Tuning a nanobody against a recombinase catalytic domain

The target is a resolvase/invertase-type recombinase catalytic domain-containing protein from Erysipelotrichales, possibly just one domain of it: MKNSLKVWIHCRVSNEHERYLLNYQKKKLLHLVNHSNLRVIGISSEVSKGTNPHSREISTMKTYAKRKEIDAILVYDPTRILVYDDMFAEFKMYCEMNDVVVISLQEIETSFQSFMLSK

The starting binder is a nanobody: EVQLAESGGGLVEPGGSLRLSCAASGRGFFDINMGWGRQAPGKQRELVATIGVLGRTIYVDSVKGRFTISRDNAKNTVYLQMNSLKPEDTAVYYCNALAASASRGTTESWGQGTQVTVSS

This is the structural model for those sequences.
Amino acid sequence: MKNSLKVWIHCRVSNEHERYLLNYQKKKLLHLVNHSNLRVIGISSEVSKGTNPHSREISTMKTYAKRKEIDAILVYDPTRILVYDDMFAEFKMYCEMNDVVVISLQEIETSFQSFMLSK
Amino acid sequence: EVQLAESGGGLVEPGGSLRLSCAASGRGFFDINMGWGRQAPGKQRELVATIGVLGRTIYVDSVKGRFTISRDNAKNTVYLQMNSLKPEDTAVYYCNALAASASRGTTESWGQGTQVTVSS
């Protein structure tokens, strides 16, 4: 029996002119999944300013987290969830209280560099 | 909480080989980086090799070409194949991981170590 982590992928851009970048984000995140023992439960995308912590997409992720249907949320960077640091911190804390880790590709890449340099 | 368990150390003659294994266990964590450090008596711990979740590897110059790090993500296990061992490779080898979890955030963990001794 495989013990895969259940993940949710979320992508966001600020306006319709940037819609093509949703595929860029999705491609990068799926590349990470293909190199990992992860199982994608769902993918959400939105074109929005990233300032509404009660959006349909945010609420859906919170529901999956509360019901323990996912183990992690993957994003390109934290602003794909919510653009303001305090709002993102609240979202992250909610997920963590429900045993869901929020991870960005940005964090993964910078952590690899920092891990090497700090040794 | 991430727990790391090393195995594969031992006594070997110069020029010999050893394969170290390190299994990461626990619930609700995502390993970002895994790797190996070593500490010889009277010296500071030094990084030996690191592998990221996307498969990129980095080695210190002193082991390049002789050591190979690899990762089996399905088992959350990292391996260090050590070939052409030299007396200066003698050290306690520690597994190292940077992991993200909901309960502890992103934190670094070290194993308890496995002794590698290279001597005739």
């Amino acid at each position: 029996m495989k013990n895969s982590l259940k993940v949710w992928i979320h992508c966001r851009v600020s306006n319709e002119h940037e819609r093509y970048l949703l595929n860029y984000q999705k491609k990068k995140l799926l590349h990470l999944v293909n190199h990992s023992n992860l199982r994608v439960i769902g993918i959400s995308s939105e074109v929005s300013k990233g300032t509404n912590p009660h959006s349909r997409e945010i609420s859906t992720m919170k529901t999956y987290a509360k019901r323990k249907e996912i183990d992690a949320i993957l994003v390109y960077d934290p602003t794909r969830i919510l653009v303001y640091d305090d709002m993102f911190a609240e979202f992250k804390m909610y997920c963590e209280m429900n045993d869901v880790v929020v991870i960005s590709l940005q964090e993964i890449e910078t952590s690899f560099q920092s891990f090497m340099l700090s040794k | 909480e991430v727990q790391l368990a090393e195995s594969g150390g031992g006594l070997v003659e110069p020029g010999g080989s050893l394969r170290l294994s390190c299994a990461a266990s626990g619930r609700g964590f995502f390993d970002i980086n895994m790797g190996w450090g070593r500490q010889a008596p009277g010296k500071q711990r030094e990084l030996v090799a690191t592998i990221g979740v996307l498969g990129r590897t980095i080695y210190v110059d002193s082991v390049k070409g002789r050591f190979t790090i690899s990762r089996d993500n399905a088992k959350n296990t990292v391996y260090l194949q050590m070939n052409s061992l030299k007396p200066e490779d003698t050290a306690v080898y520690y597994c190292n991981a940077l992991a993200a979890s909901a309960s502890r955030g992103t934190t670094e963990s070290w194993g308890q170590g496995t002794q590698v001794t290279v001597s005739s």

The site is largely hydrophobic. Target Leu5, Leu32, Leu38, Ile103 and Ile108 form a patch facing the nanobody's first binding loop, CDR1. Nearby, a helical stretch of the target presents Phe112, Phe115 and Met116, with Glu109 and Lys119 adding charge.

Every structure and outcome here is a prediction, with no affinity measurement behind it. Each step modifies the current lead, the best design so far. Numbering runs sequentially along each chain and follows no antibody scheme.

Q: Binder Ala102, in CDR3, rests against target Asp99 and Val100. What does A102W do?

A: It ranks far worse than the starting design. The model finds no reliable pose, so the new contacts are unknown. Tryptophan may be too bulky beside this target loop.

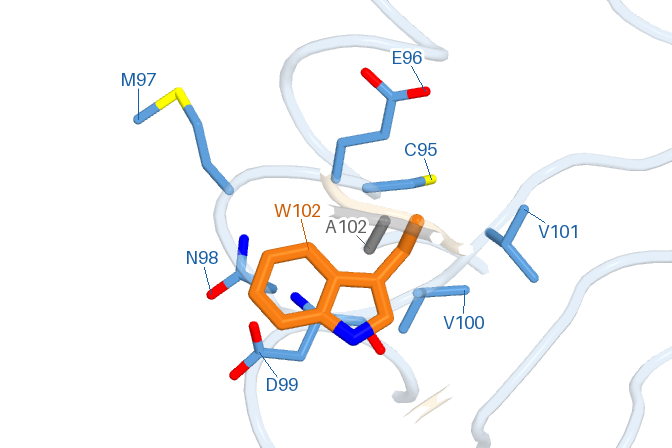
A102W laid onto the earlier pose, with the old side chain gray, the new one orange and target residues, including Asp99 and Val100, blue. In every panel, a dashed line is a polar contact in that particular model; some don't hold up in repeat predictions, and the text doesn't count them.

Q: What about A102Y, which puts tyrosine in place of the same alanine?

A: Predicted binding is weaker, though the drop is smaller than with tryptophan. The pose is again uncertain, but both results suggest limited room for a ring.

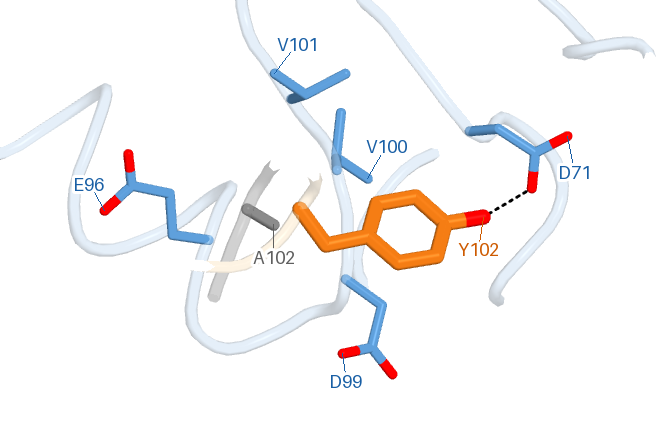
A102Y near target Glu96, Asp99 and Val100.

Q: Binder Phe30, in CDR1, nestles among target Leu5, Leu32, Leu38, Ile103 and Ile108, while Gly52 in CDR2 grazes target Phe112. How do F30L and G52R fare together?

A: The pair is predicted to be very damaging, and no dependable pose emerges. Leucine may underfill the patch, or arginine may crowd the helix; this step cannot separate the two.

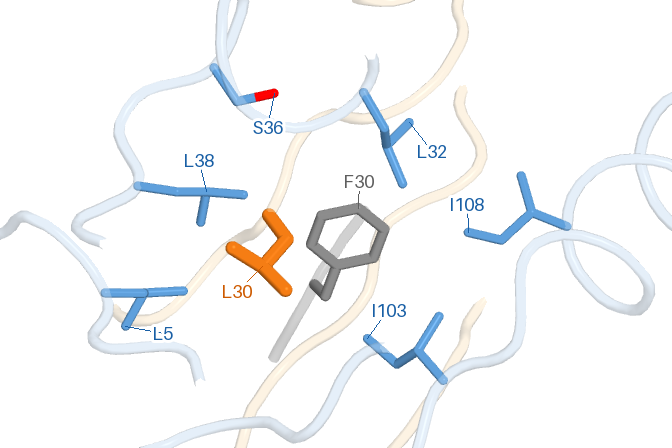
F30L among target Leu5, Leu32, Leu38, Ile103 and Ile108.

Q: F30Y adds a hydroxyl to that binder ring, and T50N replaces a CDR2 threonine touching target Phe112, Phe115 and Met116. What follows?

A: The variant is much less likely to bind, by the model, and cannot be placed with confidence. Both substitutions add polarity against hydrophobic surfaces, where a group may lose water without gaining a hydrogen bond partner.

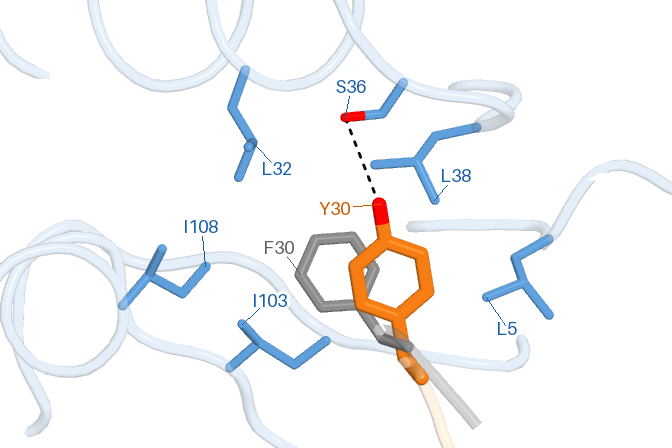
F30Y with target Leu32, Leu38 and Ile103.

Q: What happens with F30W alone, a larger aromatic facing the same target patch?

A: It ranks far worse, with no trustworthy contacts to inspect. Being aromatic is evidently not enough here, and the size and shape of the ring probably matter.

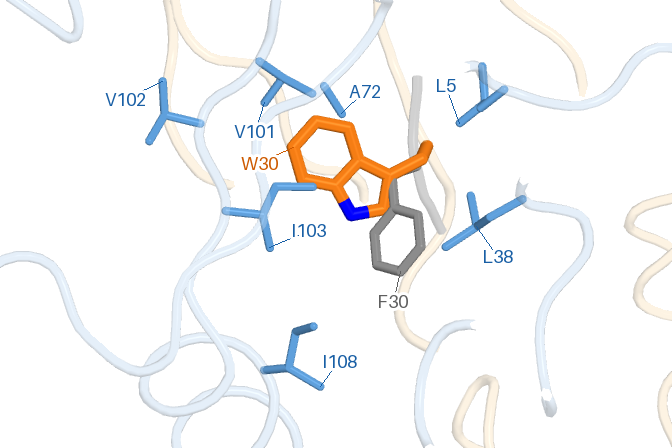
F30W overlaid on the earlier pose, near target Leu38, Val101 and Ile103.

Q: Binder Ile32, in CDR1, leans on target Ile108, and binder Thr50 still meets target Phe112, Phe115 and Met116. What comes of I32Y with T50D?

A: Predicted binding is much weaker, and the pose is unresolved. Burying aspartate's charge against that helix could be costly, although the larger tyrosine may also contribute.

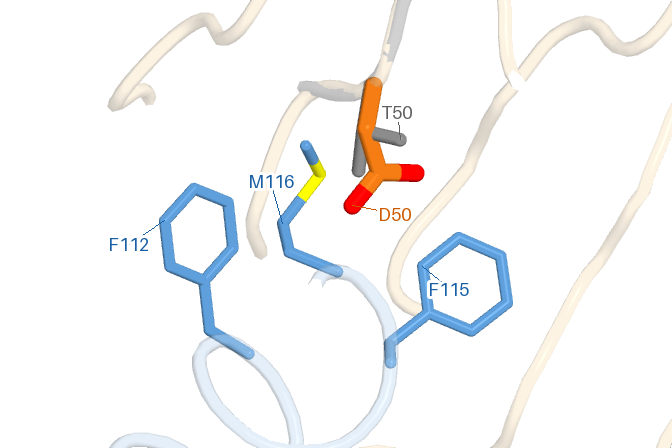
T50D overlaid on the earlier pose, beside target Phe112, Phe115 and Met116.

Q: Binder Phe29, in CDR1, only brushes target Leu5, while Asn96 in CDR3 contacts target Phe115. How does F29W with N96D turn out?

A: It ranks far worse and yields no convincing complex. A new charge beside an aromatic ring is one possible cause, and extra bulk in CDR1 is another.

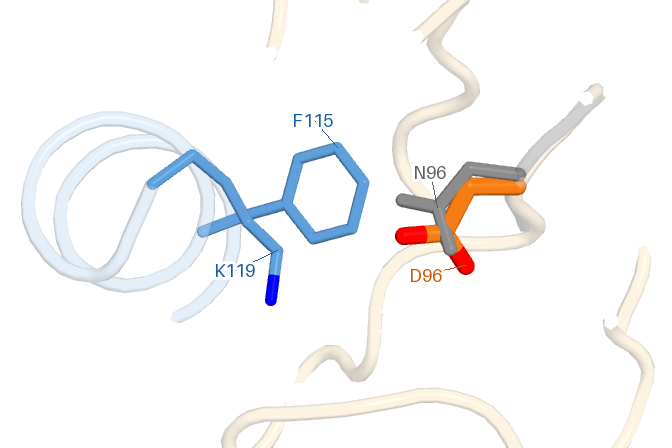
N96D overlaid on the earlier pose, with target Phe115 and Lys119.

Q: Binder Leu54, in CDR2, lies against target Leu32. What is the effect of L54W?

A: The design is less likely to bind, by the model. Its placement is uncertain, but the rigid indole may be harder to accommodate than leucine.

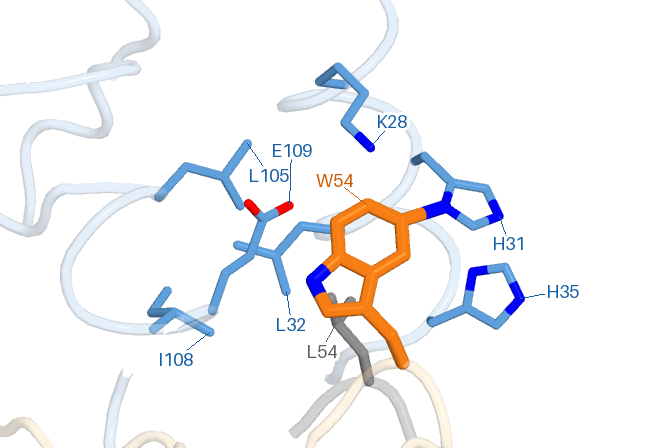
L54W near target His31, Leu32 and His35.

Q: F30E puts an acid where binder Phe30 meets the hydrophobic patch, and R56H shortens a CDR2 residue lying on target Phe112. What is the result?

A: The combination is predicted to be highly damaging, with no settled pose. Glutamate among leucines and isoleucines is a likely problem, though the histidine's share is unknown.

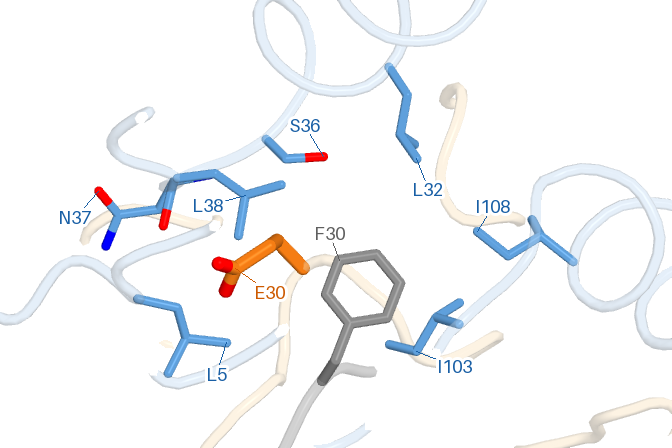
F30E overlaid on the earlier pose, among target Leu32, Leu38 and Ile108.

Q: Binder Asn33, in CDR1, touches target Phe112. How does N33P fare?

A: It ranks far worse, and its contacts cannot be read reliably. Proline restricts the backbone and removes an amide hydrogen, which may distort the end of the loop.

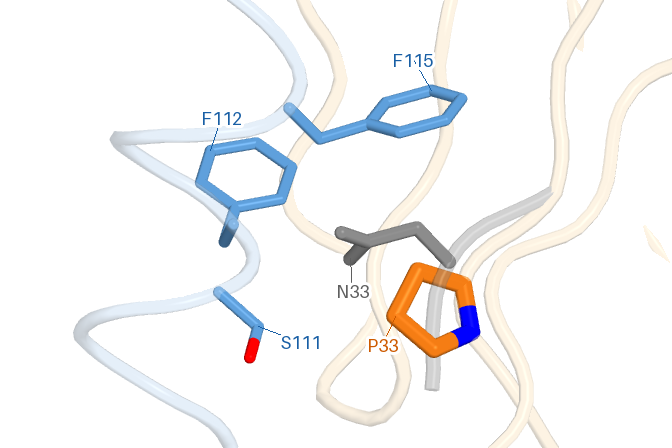
N33P overlaid on the earlier pose, beside target Ser111, Phe112 and Phe115.

Q: F30S swaps the binder ring in the hydrophobic patch for a small polar side chain. What does the model make of it?

A: Predicted binding is far weaker, with no credible pose. Serine presumably leaves most of the ring's space empty. The starting design remains the current lead.

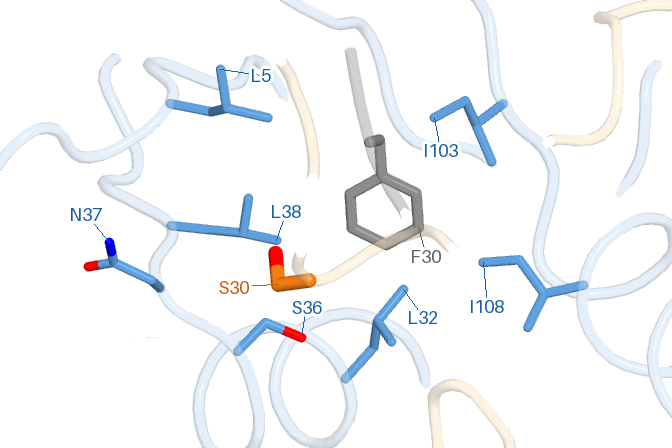
F30S overlaid on the earlier pose, with target Leu5, Leu38 and Ile103.

Q: Binder Thr106, in CDR3, forms a hydrogen bond with target Glu107. What happens when T106I removes its hydroxyl?

A: The variant ranks better and becomes the current lead. Ile106 sits against target Ser111, and binder Phe30 gains target Leu74. Meanwhile, binder Thr50 and Asn96 lose their packing with target Phe115, and binder Ala102 loses target Val100. The hydrogen bond may have been worth little in competition with water, and the gain could come from local packing or the broader shift.

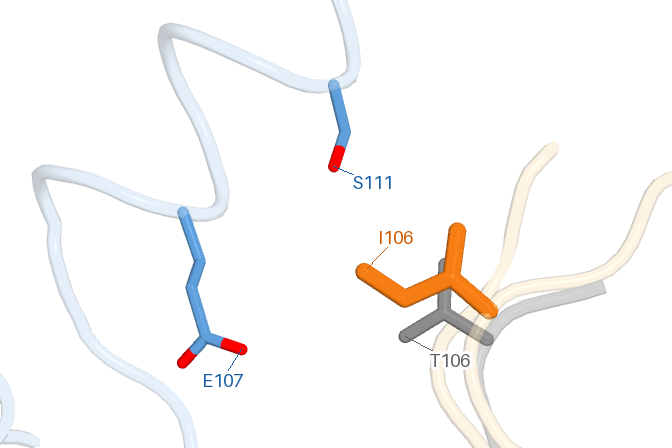
T106I with target Glu107 and Ser111.

Q: Binder Phe30 now touches target Leu32, Leu38, Leu74, Ile103 and Ile108, while Ala100 in CDR3 skims target Val101 and Ile103. What do F30W and A100S do?

A: The design is much less likely to bind, by the model, and its pose is doubtful. That echoes F30W alone, although serine may add a cost of its own.

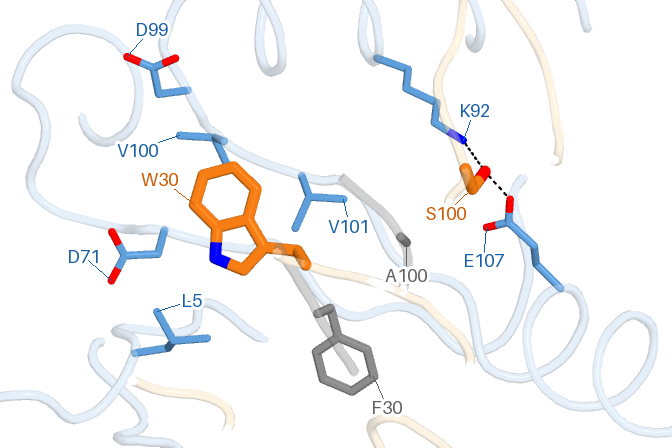
F30W and A100S, with target residues including Leu5, Asp99 and Val101.

Q: Binder Asn33 contacts target Phe112 and Phe115, and binder Leu54 contacts target Leu32. How do N33A and L54D fare?

A: The pair is predicted to be advantageous, and both join T106I in the current lead. Ala33 keeps both aromatic contacts. Asp54 lies near the like charge of target Glu109, and binder Phe30 loses target Leu32, neither of which explains a gain. Alanine may suit the rings better than a polar amide, but neither substitution is tested alone.

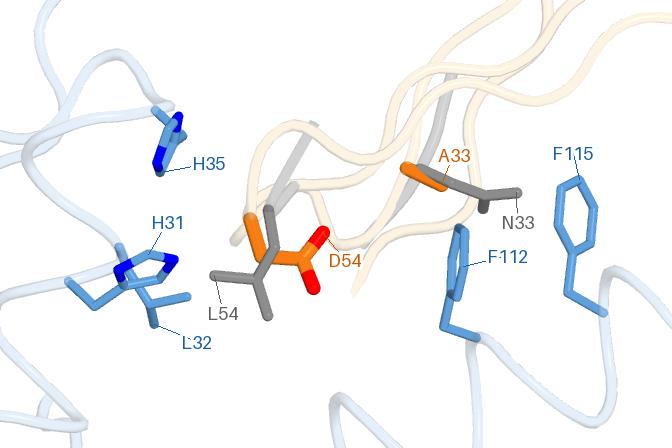
L54D and N33A, with target Leu32, His35, Phe112 and Phe115.

Q: Binder Phe30 is left touching target Leu38, Leu74, Ile103 and Ile108. What about F30I, which is hydrophobic but branched?

A: It ranks worse. Ile30 makes only glancing contacts across the patch, while binder Ile32 loses target Ile103 and binder Val53 loses target Leu32. Binder Asp54 trades its proximity to target Glu109 for contact with His35, and binder Ala102 gains target Val100 and Val101. These changes apparently cannot make up for the ring's reach.

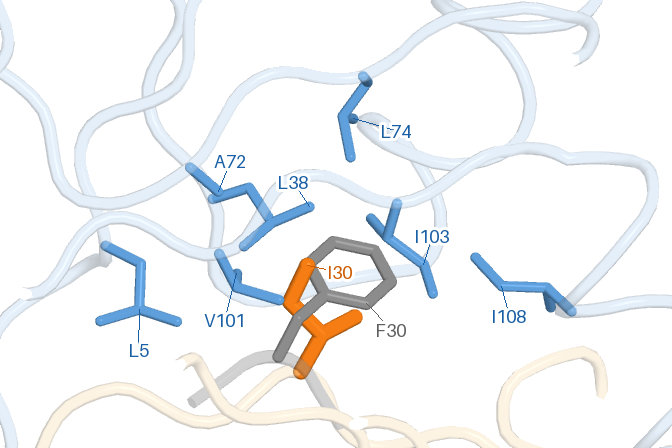
F30I among target Leu38, Leu74, Ile103 and Ile108.

Q: Binder Gly52 has only a faint contact with target Phe112. What does G52S change?

A: Predicted binding is stronger, and the substitution is carried forward. Ser52 now presses against that ring, probably filling a small gap. It may also steady CDR2, since serine allows less backbone freedom than glycine.

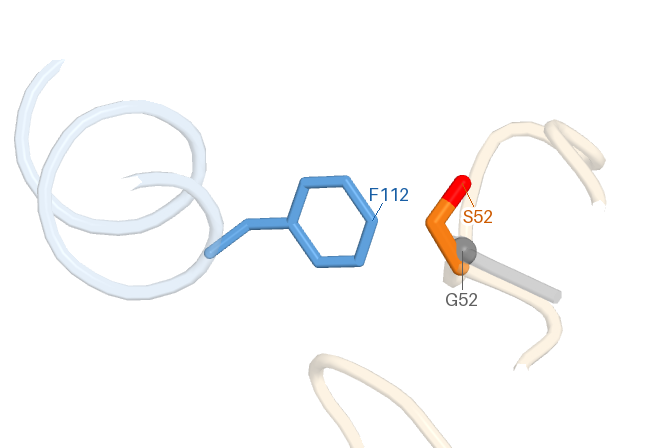
G52S beside target Phe112.

Q: In CDR3, binder Leu98 touches target Ser111 and Phe115, and binder Ile106 shares that serine. What comes of L98V with I106R?

A: The variant ranks far worse. Val98 keeps only target Phe115, and Arg106 just skims target Ser111, Ser114 and Phe115. Although binder Ile32 picks up target Ser111, looser CDR3 packing from either substitution is a plausible cause.

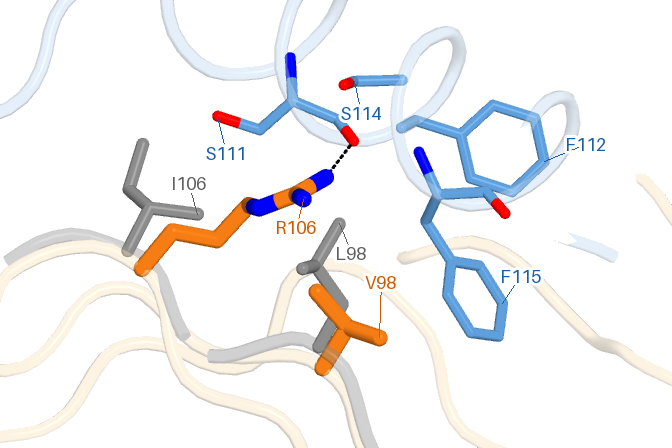
L98V and I106R along target Ser111, Ser114 and Phe115.

Q: With Ser52 in place, binder Phe30 contacts target Leu38, Leu74, Val101, Ile103 and Ile108. How does F30I fare in this setting?

A: It is again predicted to be damaging. Ile30 retains only target Val101, and binder Ile32 and Val53 lose the same partners as before. Binder Thr50, Val53 and Asp54 gain target Phe115, Ser36 and His35 respectively, and the close approach of like charges disappears. Even so, filling the patch seems to matter more.

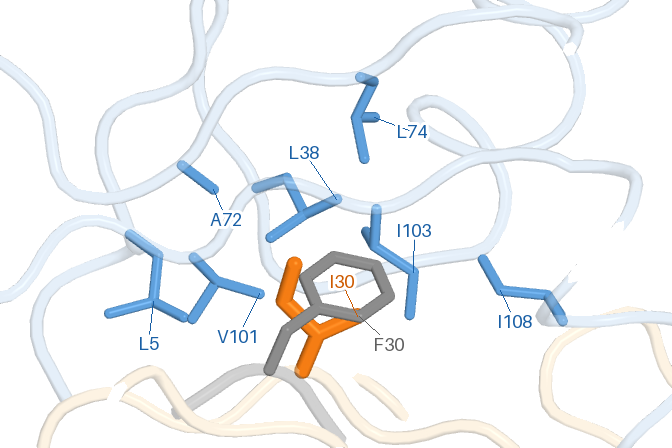
F30I with target Leu38, Leu74, Val101 and Ile103.

Q: Binder Ile58, in CDR2, spans target Phe112 and Met116. What does I58E do?

A: Predicted binding is weaker. Glu58 keeps the methionine contact but loses the phenylalanine, suggesting that a charged side chain covers this hydrophobic surface poorly.

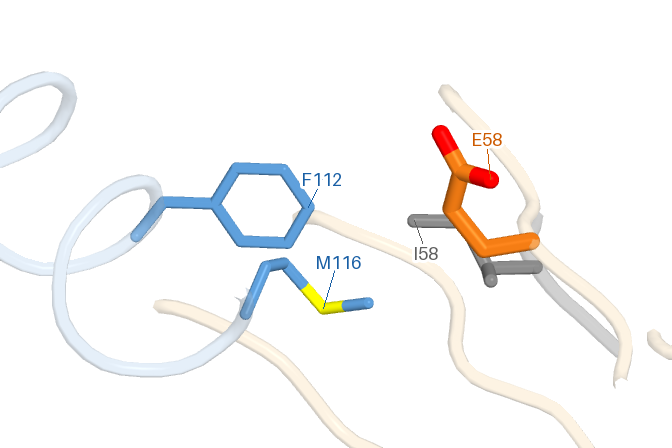
I58E beside target Phe112 and Met116.

The best design overall carries N33A, G52S, L54D and T106I: EVQLAESGGGLVEPGGSLRLSCAASGRGFFDIAMGWGRQAPGKQRELVATISVDGRTIYVDSVKGRFTISRDNAKNTVYLQMNSLKPEDTAVYYCNALAASASRGITESWGQGTQVTVSS

It ranks far better than the start, and its modelled interface is moderately confident.

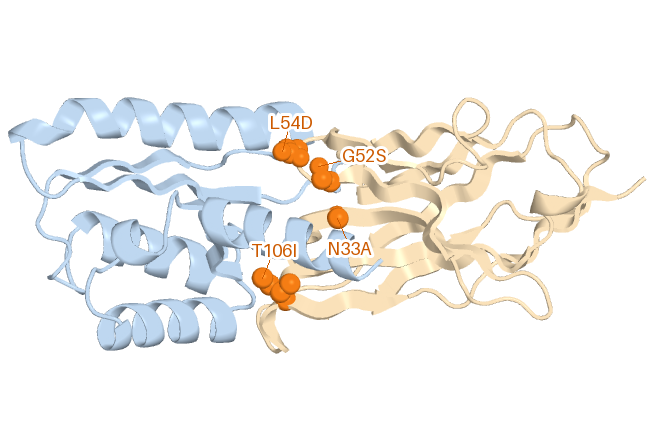
The final complex, with the target pale blue, the binder pale orange and the side chains that differ from the start as orange spheres.

The predictions favor a binder that fits two hydrophobic surfaces closely. On the first, binder Phe30 meets target Leu38, Leu74, Val101, Ile103 and Ile108, supported by binder Ile32. Phenylalanine is preferred there: tryptophan, serine and isoleucine each rank worse alone, as do the pairs containing leucine, tyrosine or glutamate.

On the second, the target helix bearing Ser111, Phe112, Phe115 and Met116, the favored design has small side chains at binder positions 33 and 52 and hydrophobic ones at 58, 98 and 106. Modelled salt bridges flank this packing, from binder Arg56 to target Glu109 and from binder Glu108 to target Lys119, though no step isolates their value. Binder Asp54 is accepted alongside Ala33, but its own benefit is unknown.

The predictions argue against large aromatics at binder positions 54 and 102, proline at 33 and glutamate at 58. More tentatively, because the evidence comes from paired substitutions, they also discourage new charges at binder positions 50, 52, 96 and 106, which face the target helix.